Target, the UPF0125 protein HNR38_000361 from Gammaproteobacteria: MQVEVAYARPDKQRIVPVKVPEGTTVLEAVKLSGITEVFPEIEPDAIDMGIFGKVVKSPSEQALREGDRIELYRPLKIDPKQARLNRARKKG

Starting antibody Fv: VH: QVQLVQSGAEVKKPGASVKVSCKASGYTFTKYGIHWVRQAPGQGLEWMGYIIHLTGFTKYNEKFRGKATMTSDTSASTAYMELSSLRSDDTAVYYCARLSGSGISFGYWGQGTTVTVSS VL: DIVMTQSPSTLSASVGDRVTITCKASQDISKKLAWYQQKPGKAPKLLISDASTLQSGVPSRFSGSGSGTEFTLTISSLQPDDFATYFCQQEYTRDPTFGQGTKLEIK

Computed backbone of the complex, before any changes:
């Protein structure tokens, strides 16, 4: 089945089409898409993900449907502790 | 309780534009996008597209690409839809809607905004 | 686009009647169908999702069934509050489409 992974920030946006097997989860499709190669700041295990304008509670368990668009939600507010954790996770 | 409250009715001439607002309350605004749905007089419902508030990302039904522009103001918990180059066949009730907590059905609707385009 | 066709377009019935409204999809949509109720001058109200899942606060006299291309909405004992327009919506694709509606009128 074909799905899409979408992400945007003020200066750059991308929709990546991904062909995946039936039963593929939201998280699996995001990892298969290669969107982190375009946007290295995305941390797939930490970012909020949505479908059709709704945040998915468990991306690792939510199965996809034909034509779903996975929406990667840029954080609106990051407390100082979380910001330090995000920087510490970078391997550079 | 989830509420979507829309701006009031508008009467416009052909060629003008209109901007409809949809103020959300009763939930975490950034966890759900806002969808827009049109209902022309005597006709069914047409899904127009949606916006994701955190990124500003939009998806449009192809029929409304170039006609509708969806935006939002996260600090005001308000979504907007602007219709440009209005024609008489744009006369309709325009609803904002949010998905229900489970599934991808529209569980919450604004009261609708009637836009009338007449010469 | 997936075309959703409802029948009948208008249905006249009396309080207490059992009524059935049909929705046909132009292709297999599995169980991905929703039903809405709309009264004049009001927004639609979601009644049923996934063909048969009754939404919170919706009276149990409403039920839905079907799979594939043919679906039904049933009201087991019609009440005065049920006179409205009903429409279906496929939720199978990222481009949802709606049926044209069935107007349920008091006889």
């Amino acid at each position: 089945m074909q799905v899409e992974v979408a992400y945007a920030r003020p200066d750059k946006q991308r929709i990546v089409p991904v062909k995946v097997p039936e039963g593929t989860t939201v998280l699996e499709a995001v990892k298969l898409s290669g969107i982190t190669e375009v946007f290295p700041e995305i941390e797939p295990d930490a970012i909020d993900m949505g479908i059709f304008g709704k945040v998915v509670k468990s991306p690792s368990e939510q199965a996809l449907r034909e034509g779903d668009r996975i929406e990667l939600y840029r954080p609106l507010k990051i407390d100082p502790k979380q910001a330090r954790l995000n920087r510490a996770r970078k391997k550079g | 309780q989830v509420q979507l409250v829309q701006s009031g009715a508008e009467v416009k001439k052909p060629g003008a534009s209109v901007k409809v607002s949809c103020k959300a309350s009763g939930y975490t605004f950034t966890k759900y996008g806002i969808h827009w749905v049109r209902q022309a007089p005597g006709q069914g419902l047409e899904w127009m597209g949606y916006i994701i508030h955190l990124t500003g990302f939009t998806k449009y039904n192809e029929k409304f690409r170039g006609k509708a522009t969806m935006t939002s103001d996260t600090s005001a918990s308000t979504a907007y839809m602007e219709l440009s180059s209005l024609r008489s066949d744009d006369t309709a009730v325009y609803y904002c809607a949010r998905l229900s907590g489970s599934g991808i059905s529209f569980g919450y609707w604004g009261q609708g905004t009637t836009v009338t385009v007449s010469s | 686009d997936i075309v959703m066709t409802q029948s009948p377009s208008t249905l006249s019935a009396s309080v207490g009647d059992r009524v059935t409204i049909t929705c046909k999809a132009s292709q297999d949509i599995s169980k991905k169908l929703a039903w809405y109720q709309q009264k004049p001058g009001k927004a639609p109200k979601l009644l049923i999702s996934d063909a048969s899942t009754l939404q919170s606060g919706v009276p149990s006299r409403f039920s839905g069934s079907g799979s594939g291309t043919e679906f039904t909405l049933t009201i087991s004992s019609l009440q005065p509050d049920d006179f409205a327009t009903y429409f279906c919506q496929q939720e199978y694709t990222r481009d949802p489409t709606f049926g044209q509606g069935t107007k349920l009128e008091i006889k």

The site centres on a target loop carrying Phe52, Gly53, Lys54 and Val55, which all three VH CDRs contact. CDR-H2 also reaches the target strands around Ala6 and Glu71, while VL meets target Arg65 and Asp68. Antibody residues are labelled VH or VL and numbered sequentially along each chain.

All structures and outcomes here come from a computational model, so they are plausible predictions that no measurement has confirmed. Each candidate is made from and compared with the template, the best design up to that point.

VH Leu99Val is strongly disfavored by the calculation. In the template, this CDR-H3 leucine lies against target Phe52 and Lys54; with valine, the model cannot place the antibody reliably. Valine is shorter and branches next to the backbone, so it probably fails to fill the same space.

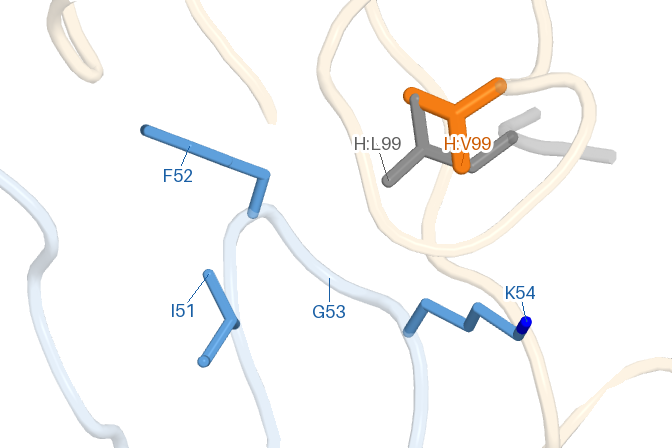
VH Leu99Val is shown with the old side chain in gray, the new one in orange, and target Ile51, Phe52, Gly53 and Lys54 in blue. These views use one predicted model apiece and draw its polar contacts as dashes; the description keeps to bonds found in a majority of the models.

With VH Lys31Trp, predicted affinity is far lower. The CDR-H1 lysine rests on target Val55, and the two residues share a backbone hydrogen bond. The candidate has no dependable bound structure, so the cause is uncertain, but a bulky indole may be hard to fit beside that backbone pairing.

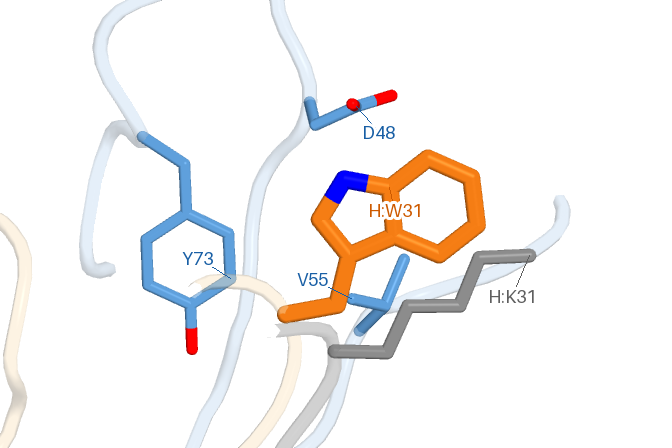
VH Lys31Trp appears with target Asp48, Val55 and Tyr73.

VL Lys32Tyr is superior by the score and becomes the template. The CDR-L1 lysine touches target Arg65, bringing two positive charges together. Tyrosine keeps the contact without the charge, which likely relieves repulsion. The gain comes even though VH Gly101 loses its backbone hydrogen bond to target Lys54, VH Phe106 its contact with target Phe52, and VL Arg94 its packing against target Asp68.

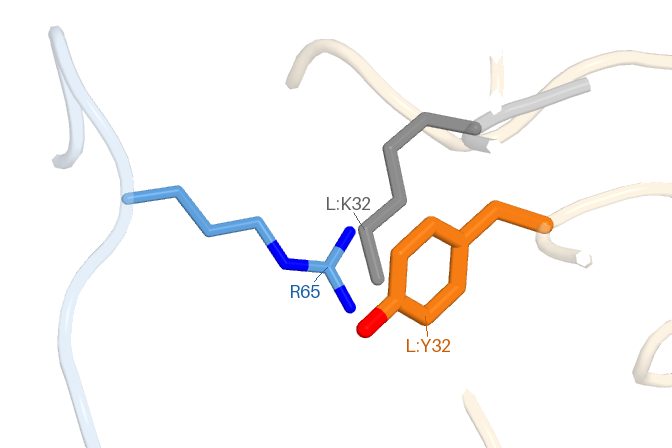
VL Lys32Tyr is drawn beside target Arg65.

For VH Tyr50Ile, the predicted effect is strongly negative. This CDR-H2 tyrosine covers target Phe52, Gly53 and Glu71 and forms a hydrogen bond with the glutamate. Isoleucine has neither the broad ring nor the hydroxyl, which may be why no convincing complex emerges.

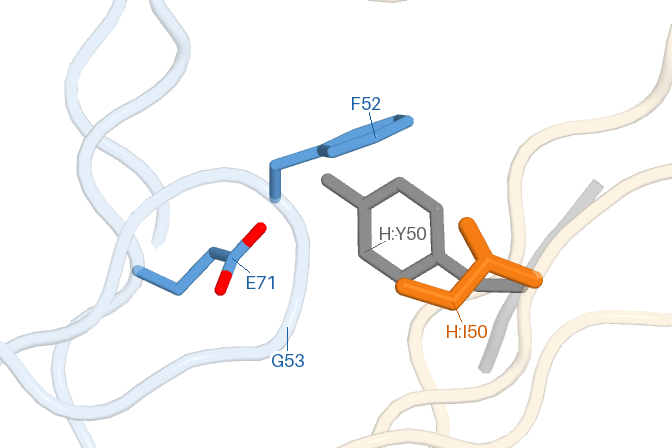
The view of VH Tyr50Ile includes target Phe52, Gly53 and Glu71.

VH Ile104Tyr gives much higher predicted affinity and is carried forward. The isoleucine, in CDR-H3, only grazes target Lys54 and Arg65. Tyrosine settles against target Ile51, Phe52 and Lys54 and hydrogen-bonds to target Gln62, while the bond from the VH Gly101 backbone to target Lys54 returns. A long aromatic side chain with a polar tip appears to suit this spot, covering the loop's nonpolar surface and reaching a polar partner beyond it.

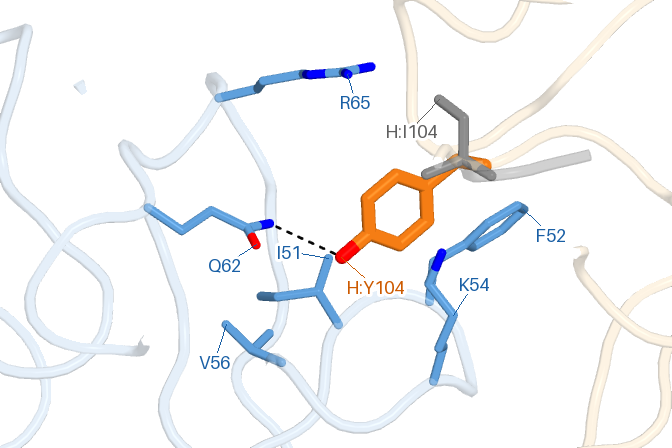
VH Ile104Tyr is shown among target Ile51, Phe52, Lys54, Val56, Gln62 and Arg65.

VL Tyr92Glu leaves predicted affinity about the same, and the template stands. Either residue at this CDR-L3 position makes only glancing contact with target Arg65, so the added negative charge forms no salt bridge. Hydrogen bonds from the VH Thr58 backbone to target Arg69 and from VH Tyr104 to target Gln62 drop out without evident cost.

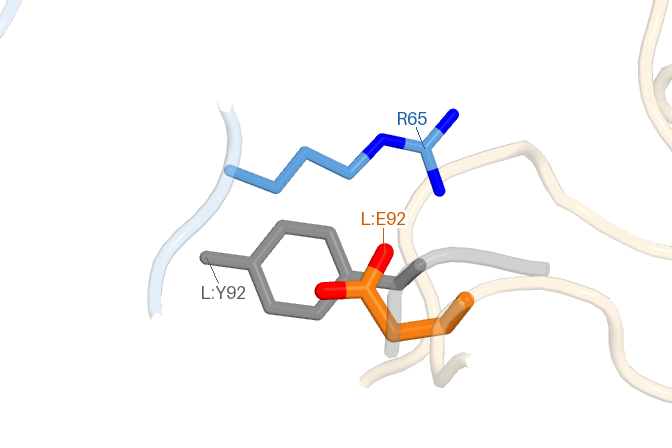
VL Tyr92Glu appears with target Arg65.

The predicted effect of VH Leu54Ile is neutral, so leucine stays. Both side chains reach from CDR-H2 to target Tyr73. Isoleucine adds contact with target Leu76 but loses a backbone hydrogen bond to target Arg74, and the two differences may offset each other.

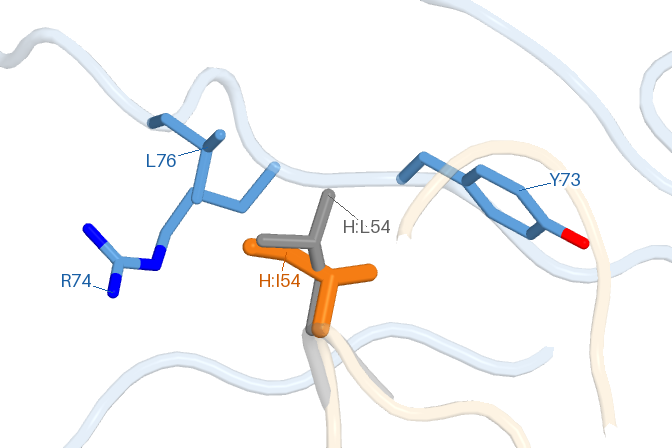
VH Leu54Ile is drawn with target Tyr73, Arg74 and Leu76.

VH Thr55Gly is favored by the calculation and joins the template. Threonine touches target Ala8, whereas glycine has no lasting target contact, so the benefit probably lies with its CDR-H2 neighbours. VH Tyr50 gains a hydrogen bond to target Arg69, and VH Phe57 trades contact with target Ala8 for target Glu71 and Tyr73. Meanwhile, VH Ile52 leaves target Glu71, and VH Leu54 loses its backbone bond to target Arg74. Glycine's small size and backbone freedom may let the loop seat itself better overall.

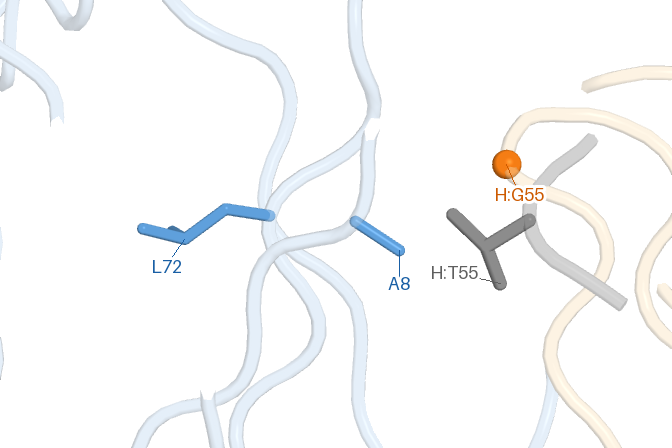
VH Thr55Gly is shown alongside target Ala8 and Leu72.

VH Thr30Tyr is about level with the template by the score and is not kept. The CDR-H1 threonine merely brushes target Val55, and tyrosine does little more, skimming target Asp48 as well. The position seems too peripheral for a larger side chain to help.

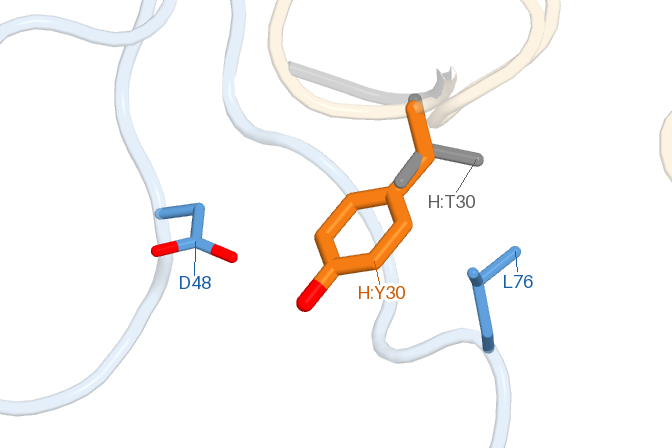
The view of VH Thr30Tyr includes target Asp48 and Leu76.

With VH Ser102Ile, predicted affinity is essentially unchanged, and serine remains. Both residues have only marginal contact with target Lys54, so the added nonpolar surface at this CDR-H3 position apparently finds little to cover.

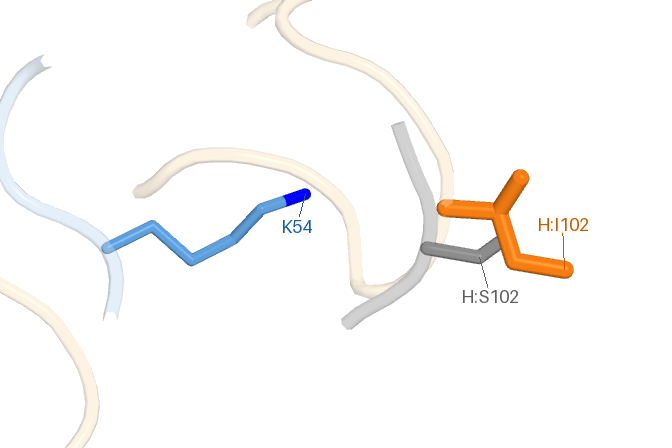
VH Ser102Ile appears beside target Lys54.

VH Leu99Tyr is far inferior by the score. Leucine's fit against target Phe52 and Lys54 gives way to a complex that the model cannot define with confidence. Since the smaller valine also fares badly, this position seems to need a particular size and shape, with tyrosine probably too bulky.

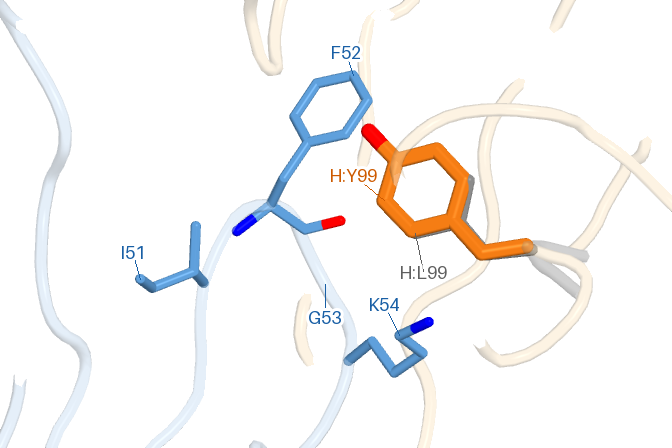
VH Leu99Tyr is laid onto the earlier design's pose, with target Ile51, Phe52, Gly53 and Lys54.

The calculation strongly disfavors VL Arg94Pro. In the current template, this CDR-L3 arginine lies along target Phe52 and Arg65, despite sharing the latter's charge, and forms a salt bridge with target Asp68. The candidate yields no reliable binding geometry. Proline cannot form the salt bridge, and its constrained backbone may also distort the loop.

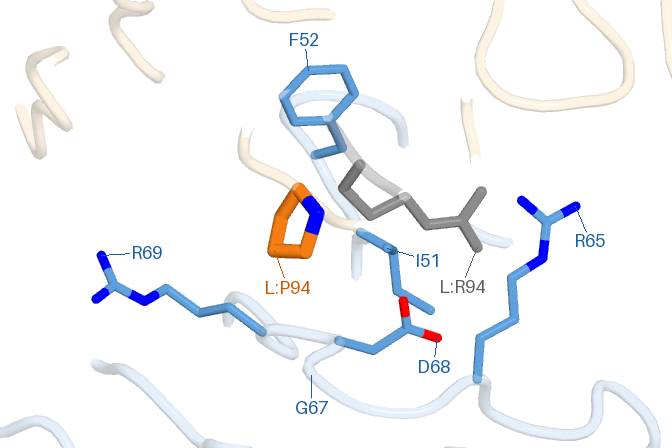
VL Arg94Pro is drawn with target Ile51, Phe52, Arg65, Gly67, Asp68 and Arg69.

VH Lys31Glu has a negative predicted effect. The template's lysine now forms a salt bridge with target Asp48 in addition to its contacts with target Val55. Glutamate preserves the backbone hydrogen bond but loses both the bridge and the packing. Together with the tryptophan result, this suggests that a slender, positive side chain suits the position.

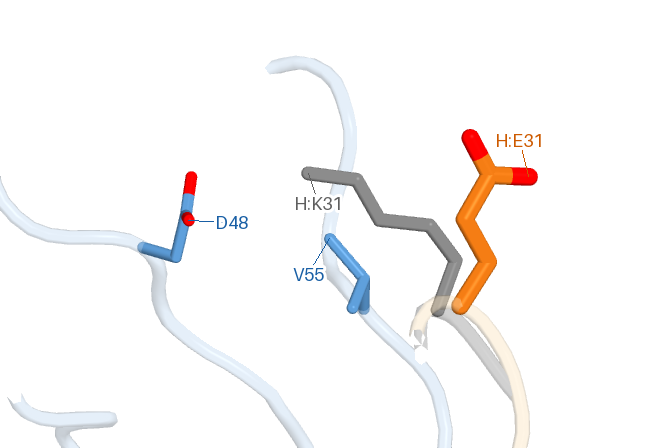
VH Lys31Glu is shown with target Asp48 and Val55.

For VL Arg94Lys, predicted affinity is lower. Lysine retains the salt bridge with target Asp48's counterpart on the VL side, target Asp68, and the contact with target Phe52. It no longer packs against target Arg65, yet stays near its charge. Elsewhere, VL Glu91 loses its salt bridge with target Arg65, and VH Tyr50 its hydrogen bond to target Arg69. Charge alone seems insufficient, and arginine's flat guanidinium group may help organize the surrounding contacts.

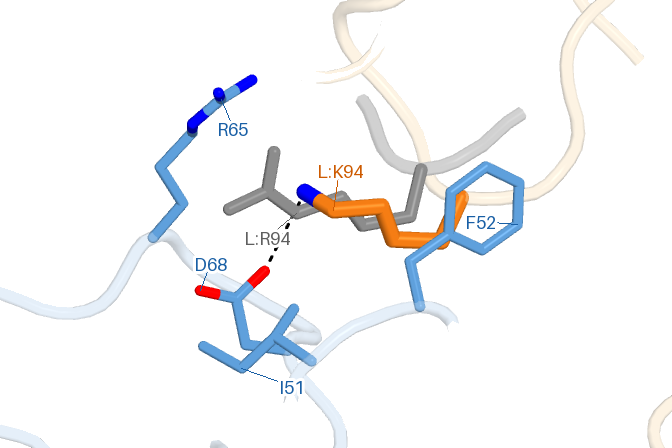
The view of VL Arg94Lys includes target Ile51, Phe52, Arg65 and Asp68.

VH Leu54Ile, this time next to VH Gly55, again makes no appreciable difference to the score and is not adopted. Here leucine touches target Tyr73 and Leu76, while isoleucine reaches only the tyrosine. Across both templates, contact with target Leu76 appears to matter little.

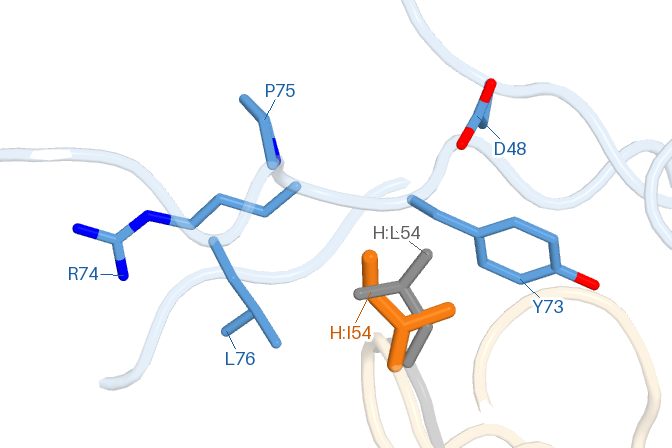
VH Leu54Ile appears with target Asp48, Tyr73, Arg74, Pro75 and Leu76.

VL Pro96Leu is inferior by the score. Both residues meet target Phe52 from CDR-L3, and the differences arise in CDR-H2. VH Tyr50 loses its bond to target Arg69, VH Ile52 exchanges target Gly53 for target Glu71, and VH Phe57 exchanges target Glu71 for target Ile15. The larger leucine may shift how the target sits across the two chains.

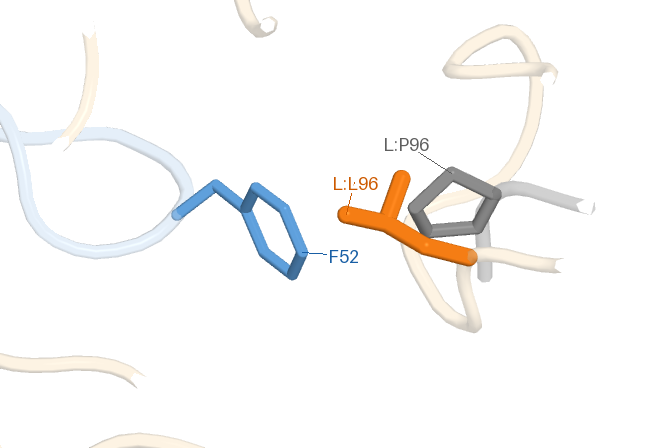
VL Pro96Leu is drawn beside target Phe52.

With VH Tyr104Lys, the predicted effect is strongly negative. Lysine still touches target Phe52 but gives up tyrosine's contacts with target Ile51, Lys54 and Gln62. It instead forms a salt bridge with target Asp68 while lying against the positive target Arg65. Target Arg69 loses its hydrogen bonds to VH Tyr50 and VH Thr58 and comes near the like charges of VH Lys59 and VL Arg94. The new salt bridges, including one from VL Arg94 to target Glu4, apparently cannot make up for these losses.

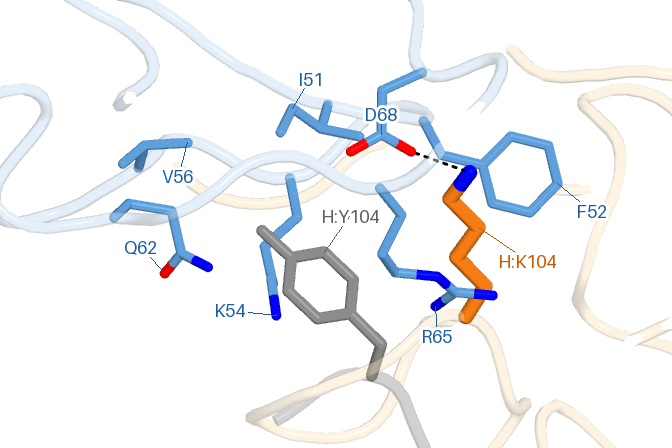
VH Tyr104Lys is shown among target Ile51, Phe52, Lys54, Val56, Gln62, Arg65 and Asp68.

The best design overall carries VH Thr55Gly/Ile104Tyr and VL Lys32Tyr. Its interface is modelled with confidence, and its predicted affinity is far higher than that of the starting Fv.

Final sequence: VH: QVQLVQSGAEVKKPGASVKVSCKASGYTFTKYGIHWVRQAPGQGLEWMGYIIHLGGFTKYNEKFRGKATMTSDTSASTAYMELSSLRSDDTAVYYCARLSGSGYSFGYWGQGTTVTVSS VL: DIVMTQSPSTLSASVGDRVTITCKASQDISKYLAWYQQKPGKAPKLLISDASTLQSGVPSRFSGSGSGTEFTLTISSLQPDDFATYFCQQEYTRDPTFGQGTKLEIK

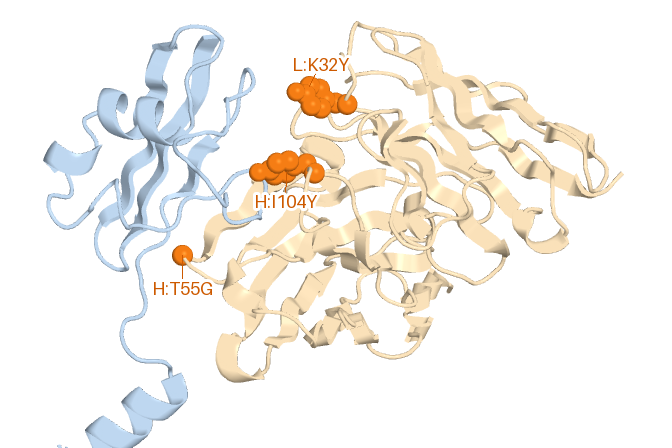
The whole final complex has the target in pale blue and the antibody in pale orange, with side chains that differ from the start as orange spheres.

The predictions favor a binder that closely surrounds target Phe52, here with VH His35, Trp47, Tyr50, Leu99 and Tyr104 and with VL Arg94 and Pro96. Backbone hydrogen bonds from CDR-H1 and CDR-H3 hold the adjoining target residues Gly53 to Val55. Among the side chains tried, tyrosine is preferred at VH 50 and VH 104, where it combines packing with hydrogen bonding, leucine at VH 99, and proline at VL 96.

Around this core, the calculation favors lysine at VH 31 for target Asp48, arginine at VL 94 for target Asp68, and an uncharged tyrosine at VL 32 against target Arg65. Glycine is preferred at VH 55, probably because it lets its neighbours fit better. The changes tried at VH 30, 54 and 102 and at VL 92 make little predicted difference. The predictions argue against resizing the side chains around target Phe52, removing the partners of the two target aspartates, or placing lysine beside target Arg65.